Side-chain substitutions in a minibinder designed against a DHFR domain-containing protein

The site on this DHFR domain-containing protein from Candidatus Chisholmbacteria posed a mixed chemical problem. A binder had to satisfy the backbone hydrogen bonds of an exposed strand, cover a proline-containing loop, and accommodate the arginines and lysines around them. All structures were computed, and the effect of each sequence change was inferred from those models rather than measured.

Target sequence: MKVIAIWTQSVDGYIAKRADDDLRWGKAADKQWFSKVTRGIGVVVMGRKTAELIGRPLPGRLNLVMSRKTGKSPRQILEDLENKGFKQVAICGGASIYTLWLRERLVDEVWVSIQPVIFEGGIKPVEDVEVKLEWVGQEEIGEGVVVMKYKVGY

Starting binder (64 residues): MTEDEALDIVGELGNEIWEEIKEKYGLDELEWMNLEAKKAKDGSWILIIRYKLRGKEVTETFKV

Co-folded model of the target and the binder:
Amino acid sequence: MKVIAIWTQSVDGYIAKRADDDLRWGKAADKQWFSKVTRGIGVVVMGRKTAELIGRPLPGRLNLVMSRKTGKSPRQILEDLENKGFKQVAICGGASIYTLWLRERLVDEVWVSIQPVIFEGGIKPVEDVEVKLEWVGQEEIGEGVVVMKYKVGY
Amino acid sequence: MTEDEALDIVGELGNEIWEEIKEKYGLDELEWMNLEAKKAKDGSWILIIRYKLRGKEVTETFKV
């Protein structure tokens, strides 16, 4: 099972301006790219607050919601997905979800789209996690957005 | 009808169920939801909504 953490950020490293950010600063090219790659992966995992912020299910892929009520760990989620025949999974946030999966040493790659904007503050993608990253590629996807792809070195 | 248009339609149908779940139970009771569109031999589209809510799996199918 290949685990890919995917997020978009400002040039200065924020995934949101605040907790209730409507994400309207995101470029259409990034939304189209995200939809394409996550449909190719086939499954997205998100936290409850991120699911509420998106406000709708993402068609053409399995939408899995992590919550305290279901109580499944990242390891149990991966086992369930393997049993369903999935080969890859996209971890789509928020920050607590990226942090949890990185702390569990389960993230294989990080794909980051960089939006052409500076916020000067907001929400970071991870908290209290230090990992080394190995660059594996990049893609210009339009509208001044660049995607950077890394392998995680544990 | 294109695949993208069929996905838009199943997305709208899925959103109605998503909002009902959110209002009645909260999204933390929803484990997963899958929205598919498949083209049938006769040229129509089969839209499939599957989800797991409160431990139970539900499948709804529509032809367009």

In the starting model, the binder's first strand paired with the target backbone at Gly60, Asn63 and Val65. Its first helix lay across target Arg39, Arg56 and Pro57, and the connecting loop reached target Arg48, Glu52 and Lys69. All substitutions were in the binder. Each mutant was built on and compared with the reference, the best design up to that point.

The D4N/E29K mutant had lower predicted affinity than the reference. Binder Asp4 and Glu29 had formed salt bridges with target Arg39 and Lys69, respectively. Neutral Asn4 only grazed the arginine, while Lys29 set one positive charge beside another. Either change could have weakened the electrostatic match.

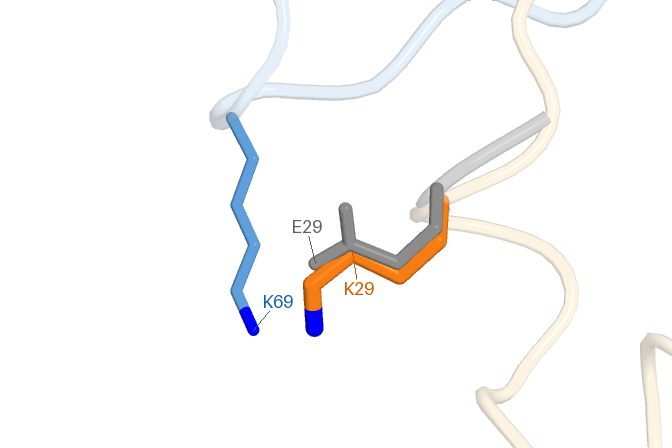
E29K beside target Lys69, with the old side chain in gray, the new one in orange and target residues in blue. In every panel, a dashed line is a polar contact in that particular model; only those that persist from model to model count as bonds in the text.

With N34W and L35V in place, the binder was predicted to underperform the reference. Trp34 spread over target Gly60, Arg61 and Leu62, but gave up the hydrogen bond from Asn34 to the Leu62 backbone. The shorter Val35 kept the leucine's contacts with target Pro57, Pro59 and Gly60. Elsewhere, binder Trp18 gained contact with target Gly55 and the Asp4 salt bridge disappeared.

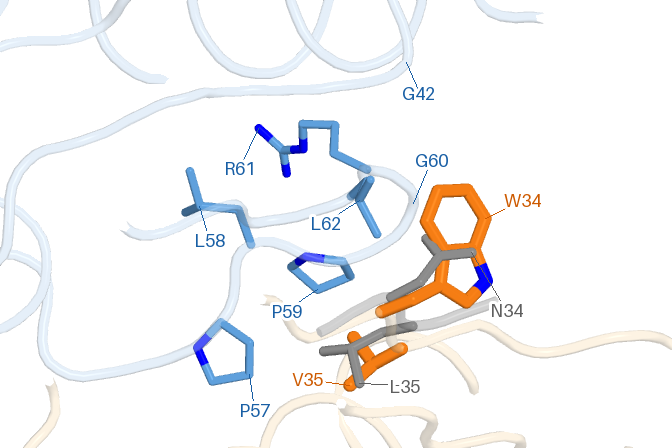
L35V and N34W with target residues Pro57 to Leu62.

Given E31R and N34Y, the target was expected to find the binder a much looser partner. No reliable bound structure emerged. Binder Glu31 had lain near target Asp80 but formed a salt bridge with Lys72, so arginine may have traded one repulsion for another. Tyrosine also removed the Asn34 side chain that bonded to the target backbone.

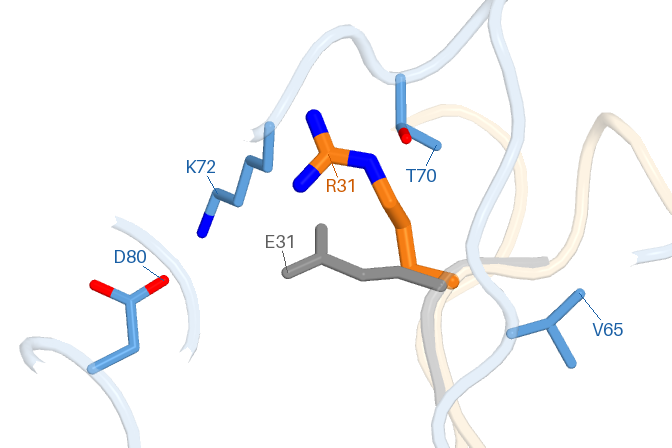
E31R with target Val65, Thr70, Lys72 and Asp80.

Introduced into the reference, G14L, L27W and D28P produced a large loss in predicted binding, and the binder could not be placed with confidence. Binder Gly14 had just brushed target Pro57, and Leu27 had rested against Ala51 and Glu52, so larger residues may have crowded the interface. Proline could also have distorted the loop where binder Asp28 hydrogen-bonded through its backbone to target Ser67.

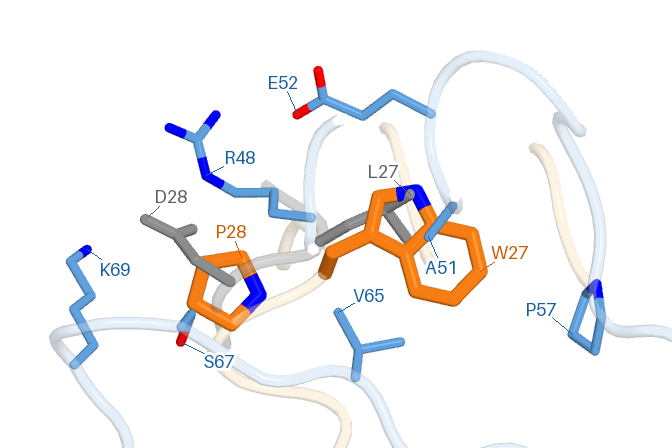
L27W and D28P with target Arg48, Ala51, Glu52, Ser67 and Lys69.

For N15A/E29Y, predicted affinity increased, and this mutant became the reference. Ala15 touched target Arg56 as asparagine had, and Tyr29 lay against target Lys69 without the former salt bridge. Alanine favors helices, and an aromatic ring can shelter a lysine's hydrocarbon chain, but the contacts alone did not explain the gain.

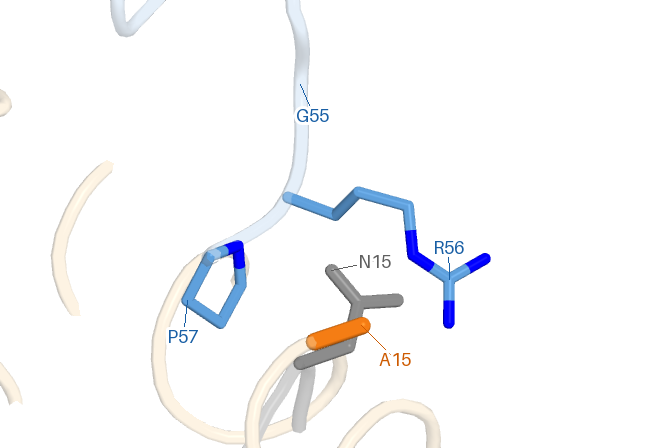
N15A with target Gly55, Arg56 and Pro57.

Carrying A15F and E36K, the binder appeared in the model to outbind the reference, and both substitutions were retained. Phe15 reached target Pro57 as well as Arg56, plausibly because a flat ring suits both proline and arginine. Binder position 36 made no persistent target contact before or after, although its charge reversal may still have contributed.

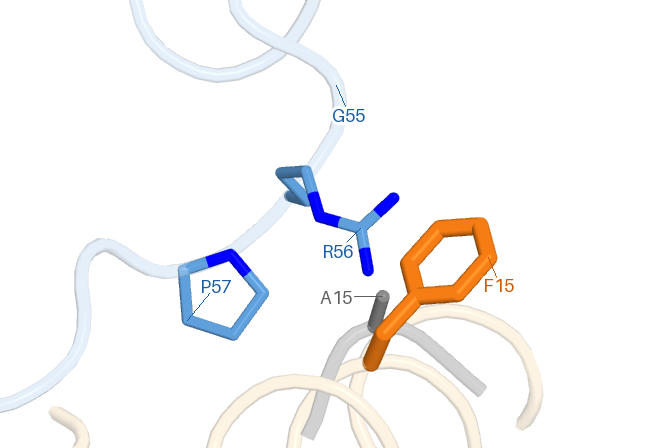
A15F with target Gly55, Arg56 and Pro57.

L7K, F15T and E19N made the binder a far looser predicted partner. Binder Leu7 had covered target Arg39 and Pro59, whereas lysine brought a like charge to the arginine. Thr15 no longer reached target Pro57, and position 19 remained marginal. The salt bridges from binder Asp4 to target Arg39 and Glu12 to Arg56 were lost, as was the Asn34 hydrogen bond, suggesting a broad disturbance.

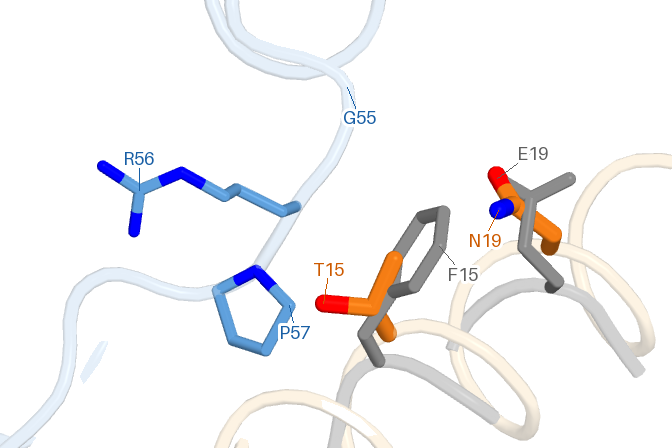
F15T and E19N with target Gly55, Arg56 and Pro57.

Together, L7Y, F15W and L35T caused a steep fall in computed binding and left the binding mode uncertain. All three binder positions had touched target Pro57 or Pro59. Larger rings on the helix may not have fitted, and threonine offered the prolines less nonpolar surface than Leu35.

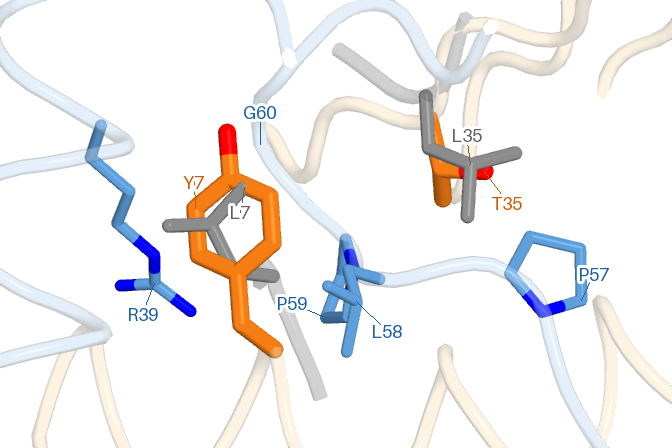
L35T and L7Y with target Arg39 and Pro57 to Gly60.

The Y29E/N34W/R50K mutant showed higher predicted affinity and replaced the reference. Glu29 restored the salt bridge with target Lys69. Trp34 exchanged the asparagine's hydrogen bond for nonpolar contact spanning target Leu62 and Phe86, while position 50 stayed without a lasting contact. Binder Trp32 also reached target Lys84, and Leu35 added a backbone hydrogen bond to Arg61, although Asp28 lost some contact with Ser67. N34W had earlier fared worse alongside L35V, so its effect may have depended on its neighbors.

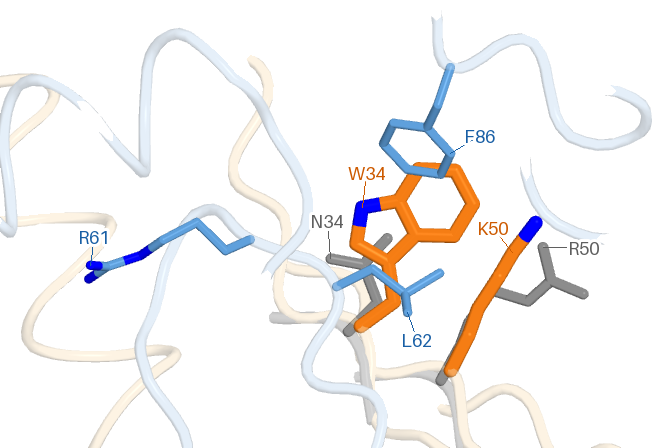
N34W and R50K with target Arg61, Leu62 and Phe86.

With F15Q, L27K and W34Y, the binder was predicted to fall far short of the reference, and its placement was unreliable. Gln15 removed the ring beside target Arg56 and Pro57, and Tyr34 offered a smaller ring to Leu62 and Phe86. Lys27 might have paired with target Glu52, but no such benefit was evident.

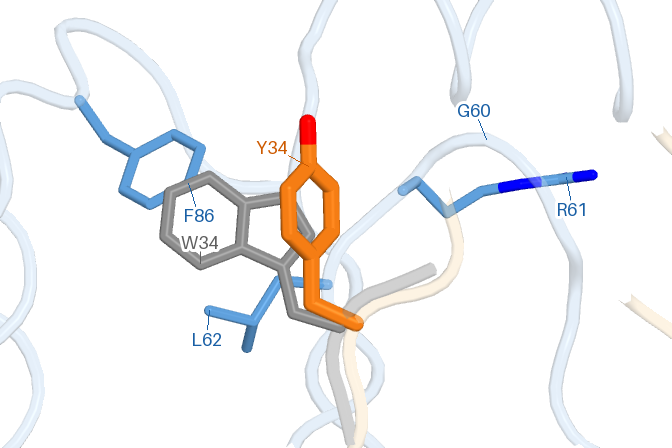
W34Y with target Gly60, Arg61, Leu62 and Phe86.

The target was expected to hold the L7Y/L27Y mutant much more loosely. No dependable complex was obtained. The binder's leucines had sat against target Arg39 and Pro59 (Leu7) and Glu52 (Leu27), and at least one of these sites may have lacked room for a rigid ring.

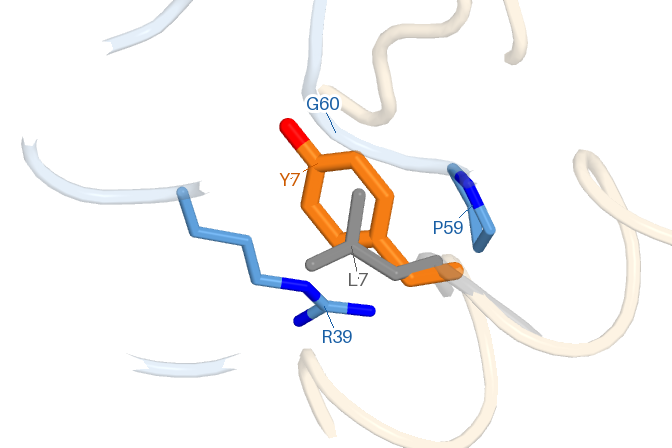
L7Y with target Arg39, Pro59 and Gly60.

Introducing W18Q, W32Y and W34R sharply reduced predicted binding and left no trustworthy arrangement of the chains. Binder Trp18 had covered target Ala51, Arg56 and Pro57, while Trp32 and Trp34 shared Leu62 and extended to Leu64, Lys84 and Phe86. More polar replacements probably stripped away much of this hydrophobic cover.

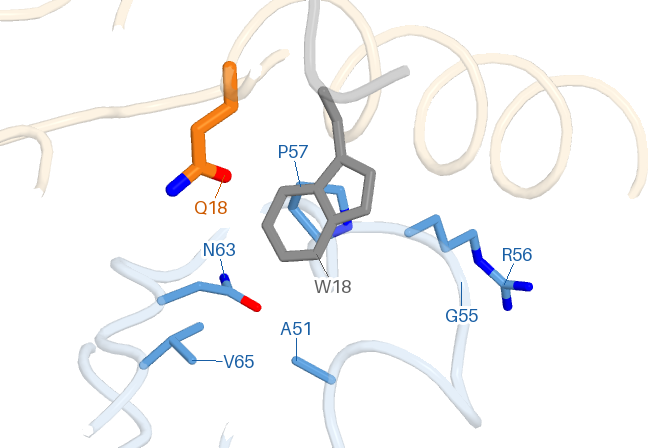
W18Q with target Ala51, Gly55, Arg56 and Pro57.

For E29W/L35I, predicted affinity decreased greatly. Trp29 made no stable contact in place of the salt bridge to target Lys69. Ile35 still met both target prolines but lost the backbone bond to Arg61, perhaps because branching near the backbone shifted the strand. Binder Met33 also lost a hydrogen bond to target Asn63, and Trp32 left Lys84.

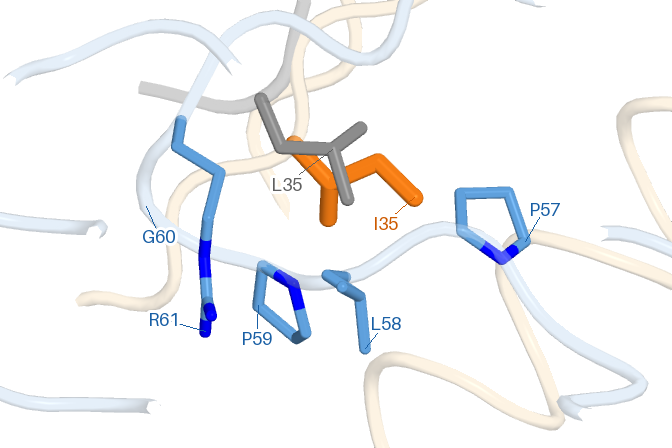
L35I with target residues Pro57 to Arg61.

Bearing F15N and W18L, the binder was modelled as much weaker than the reference. Asn15 lost target Pro57 and Leu18 lost Ala51. Although binder Trp34 gained contact with target Arg61, Asp28 lost its hold on Ser67 and Lys69, and Glu31 made less contact with Lys72. Smaller helix residues may thus have unsettled the adjoining loop.

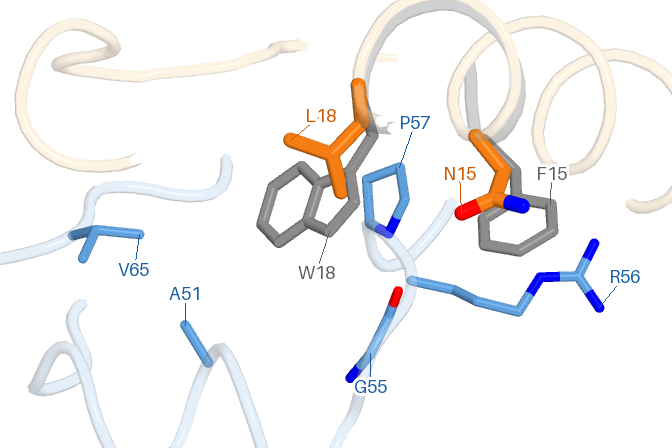
W18L and F15N with target Ala51, Gly55, Arg56 and Pro57.

L27Y, D28K and L35Q gave a far looser partner in the prediction, with no well-defined bound position. Lys28 replaced an aspartate that formed a salt bridge with target Arg48 and touched Lys69, probably inviting repulsion. Gln35 put a polar group where leucine had met the target prolines, and Tyr27 added bulk near target Glu52.

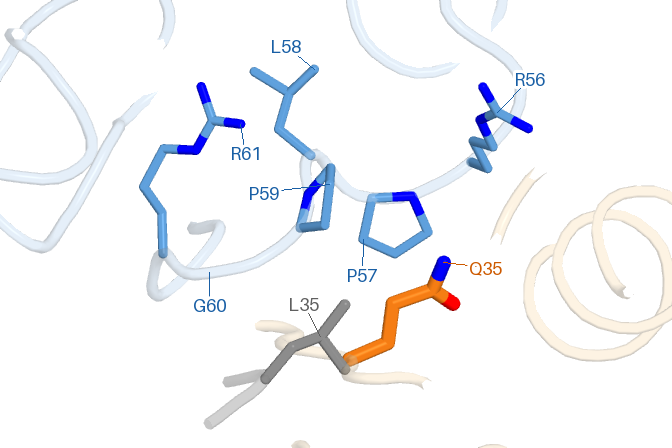
L35Q with target residues Arg56 to Arg61.

Placed in the reference, F15A and D28W produced essentially no net change in predicted binding and were not retained. Ala15 only skimmed target Arg56 and Pro57. Trp28 lay against target Arg48 and Lys69, without the aspartate's salt bridge or the hydrogen bond to Ser67. Binder Glu29 lost its salt bridge, and Glu31 left target Thr70. The indole may have offset these losses by stacking against the cationic side chains, or the lost contacts may have mattered little.

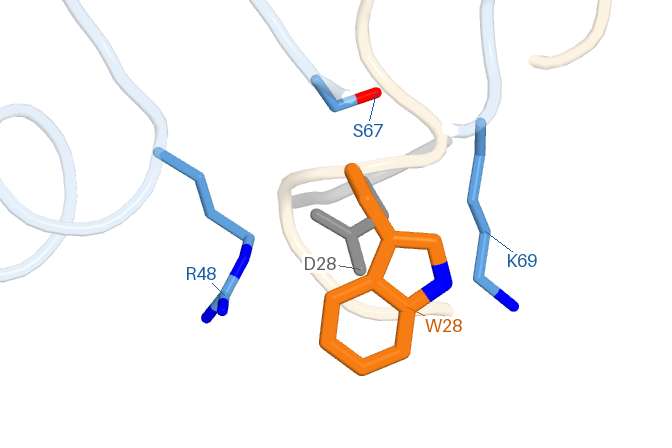
D28W with target Arg48, Ser67 and Lys69.

The W18L/L30M mutant had much lower predicted affinity. Leu18 again lost target Ala51, and binder Asp28 again lost its bond to Ser67, although Phe15 gained contact with Gly55. Position 30 remained at the fringe of target Val65, so the missing tryptophan was the likelier cause.

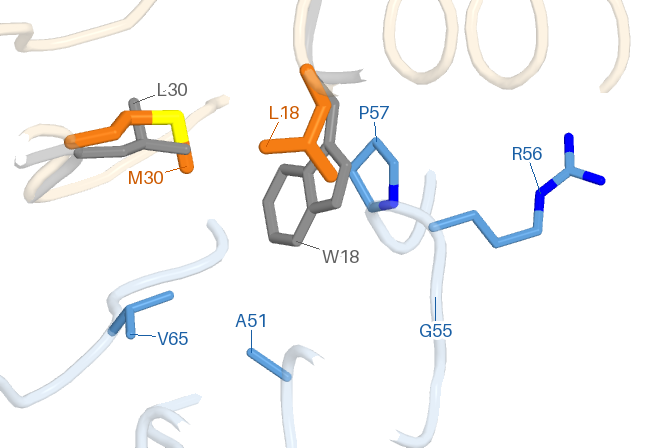
W18L and L30M with target Ala51, Arg56, Pro57 and Val65.

The best design overall was the Y29E/N34W/R50K mutant, which differed from the start by N15F, N34W, E36K and R50K. It was predicted to bind far better than the starting binder, with a confidently modelled interface.

Final binder: MTEDEALDIVGELGFEIWEEIKEKYGLDELEWMWLKAKKAKDGSWILIIKYKLRGKEVTETFKV

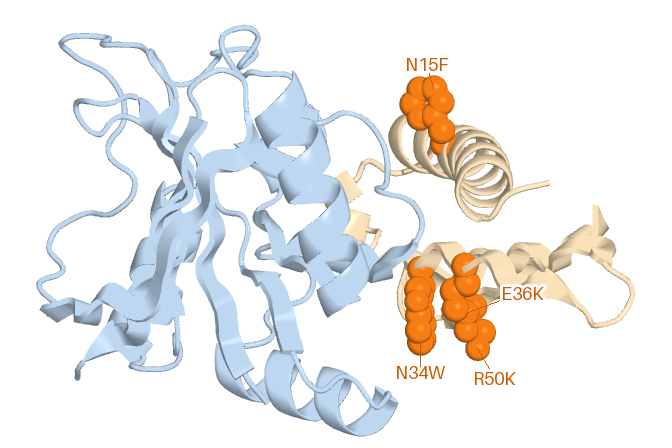
The final complex, with the target in pale blue, the binder in pale orange and side chains that differ from the start as orange spheres.

The predictions favored a binder whose residues 31, 33 and 35 paired with the target backbone, flanked by Trp32 and Trp34 over target Leu62, Leu64 and Phe86. Around the target prolines they favored Leu7, Trp18 and Leu35, with Phe15 useful but apparently dispensable in some contexts. Acidic binder residues at 4, 12, 28, 29 and 31 matched target Arg39, Arg56, Arg48, Lys69 and Lys72, respectively, although Trp28 and Tyr29 were each tolerated in one combination. The models argued against positive charges facing these basic residues, aromatic rings in place of Leu7 or Leu27, and replacement of Trp18 or Leu35. Because every mutant combined substitutions, these preferences remained inferences.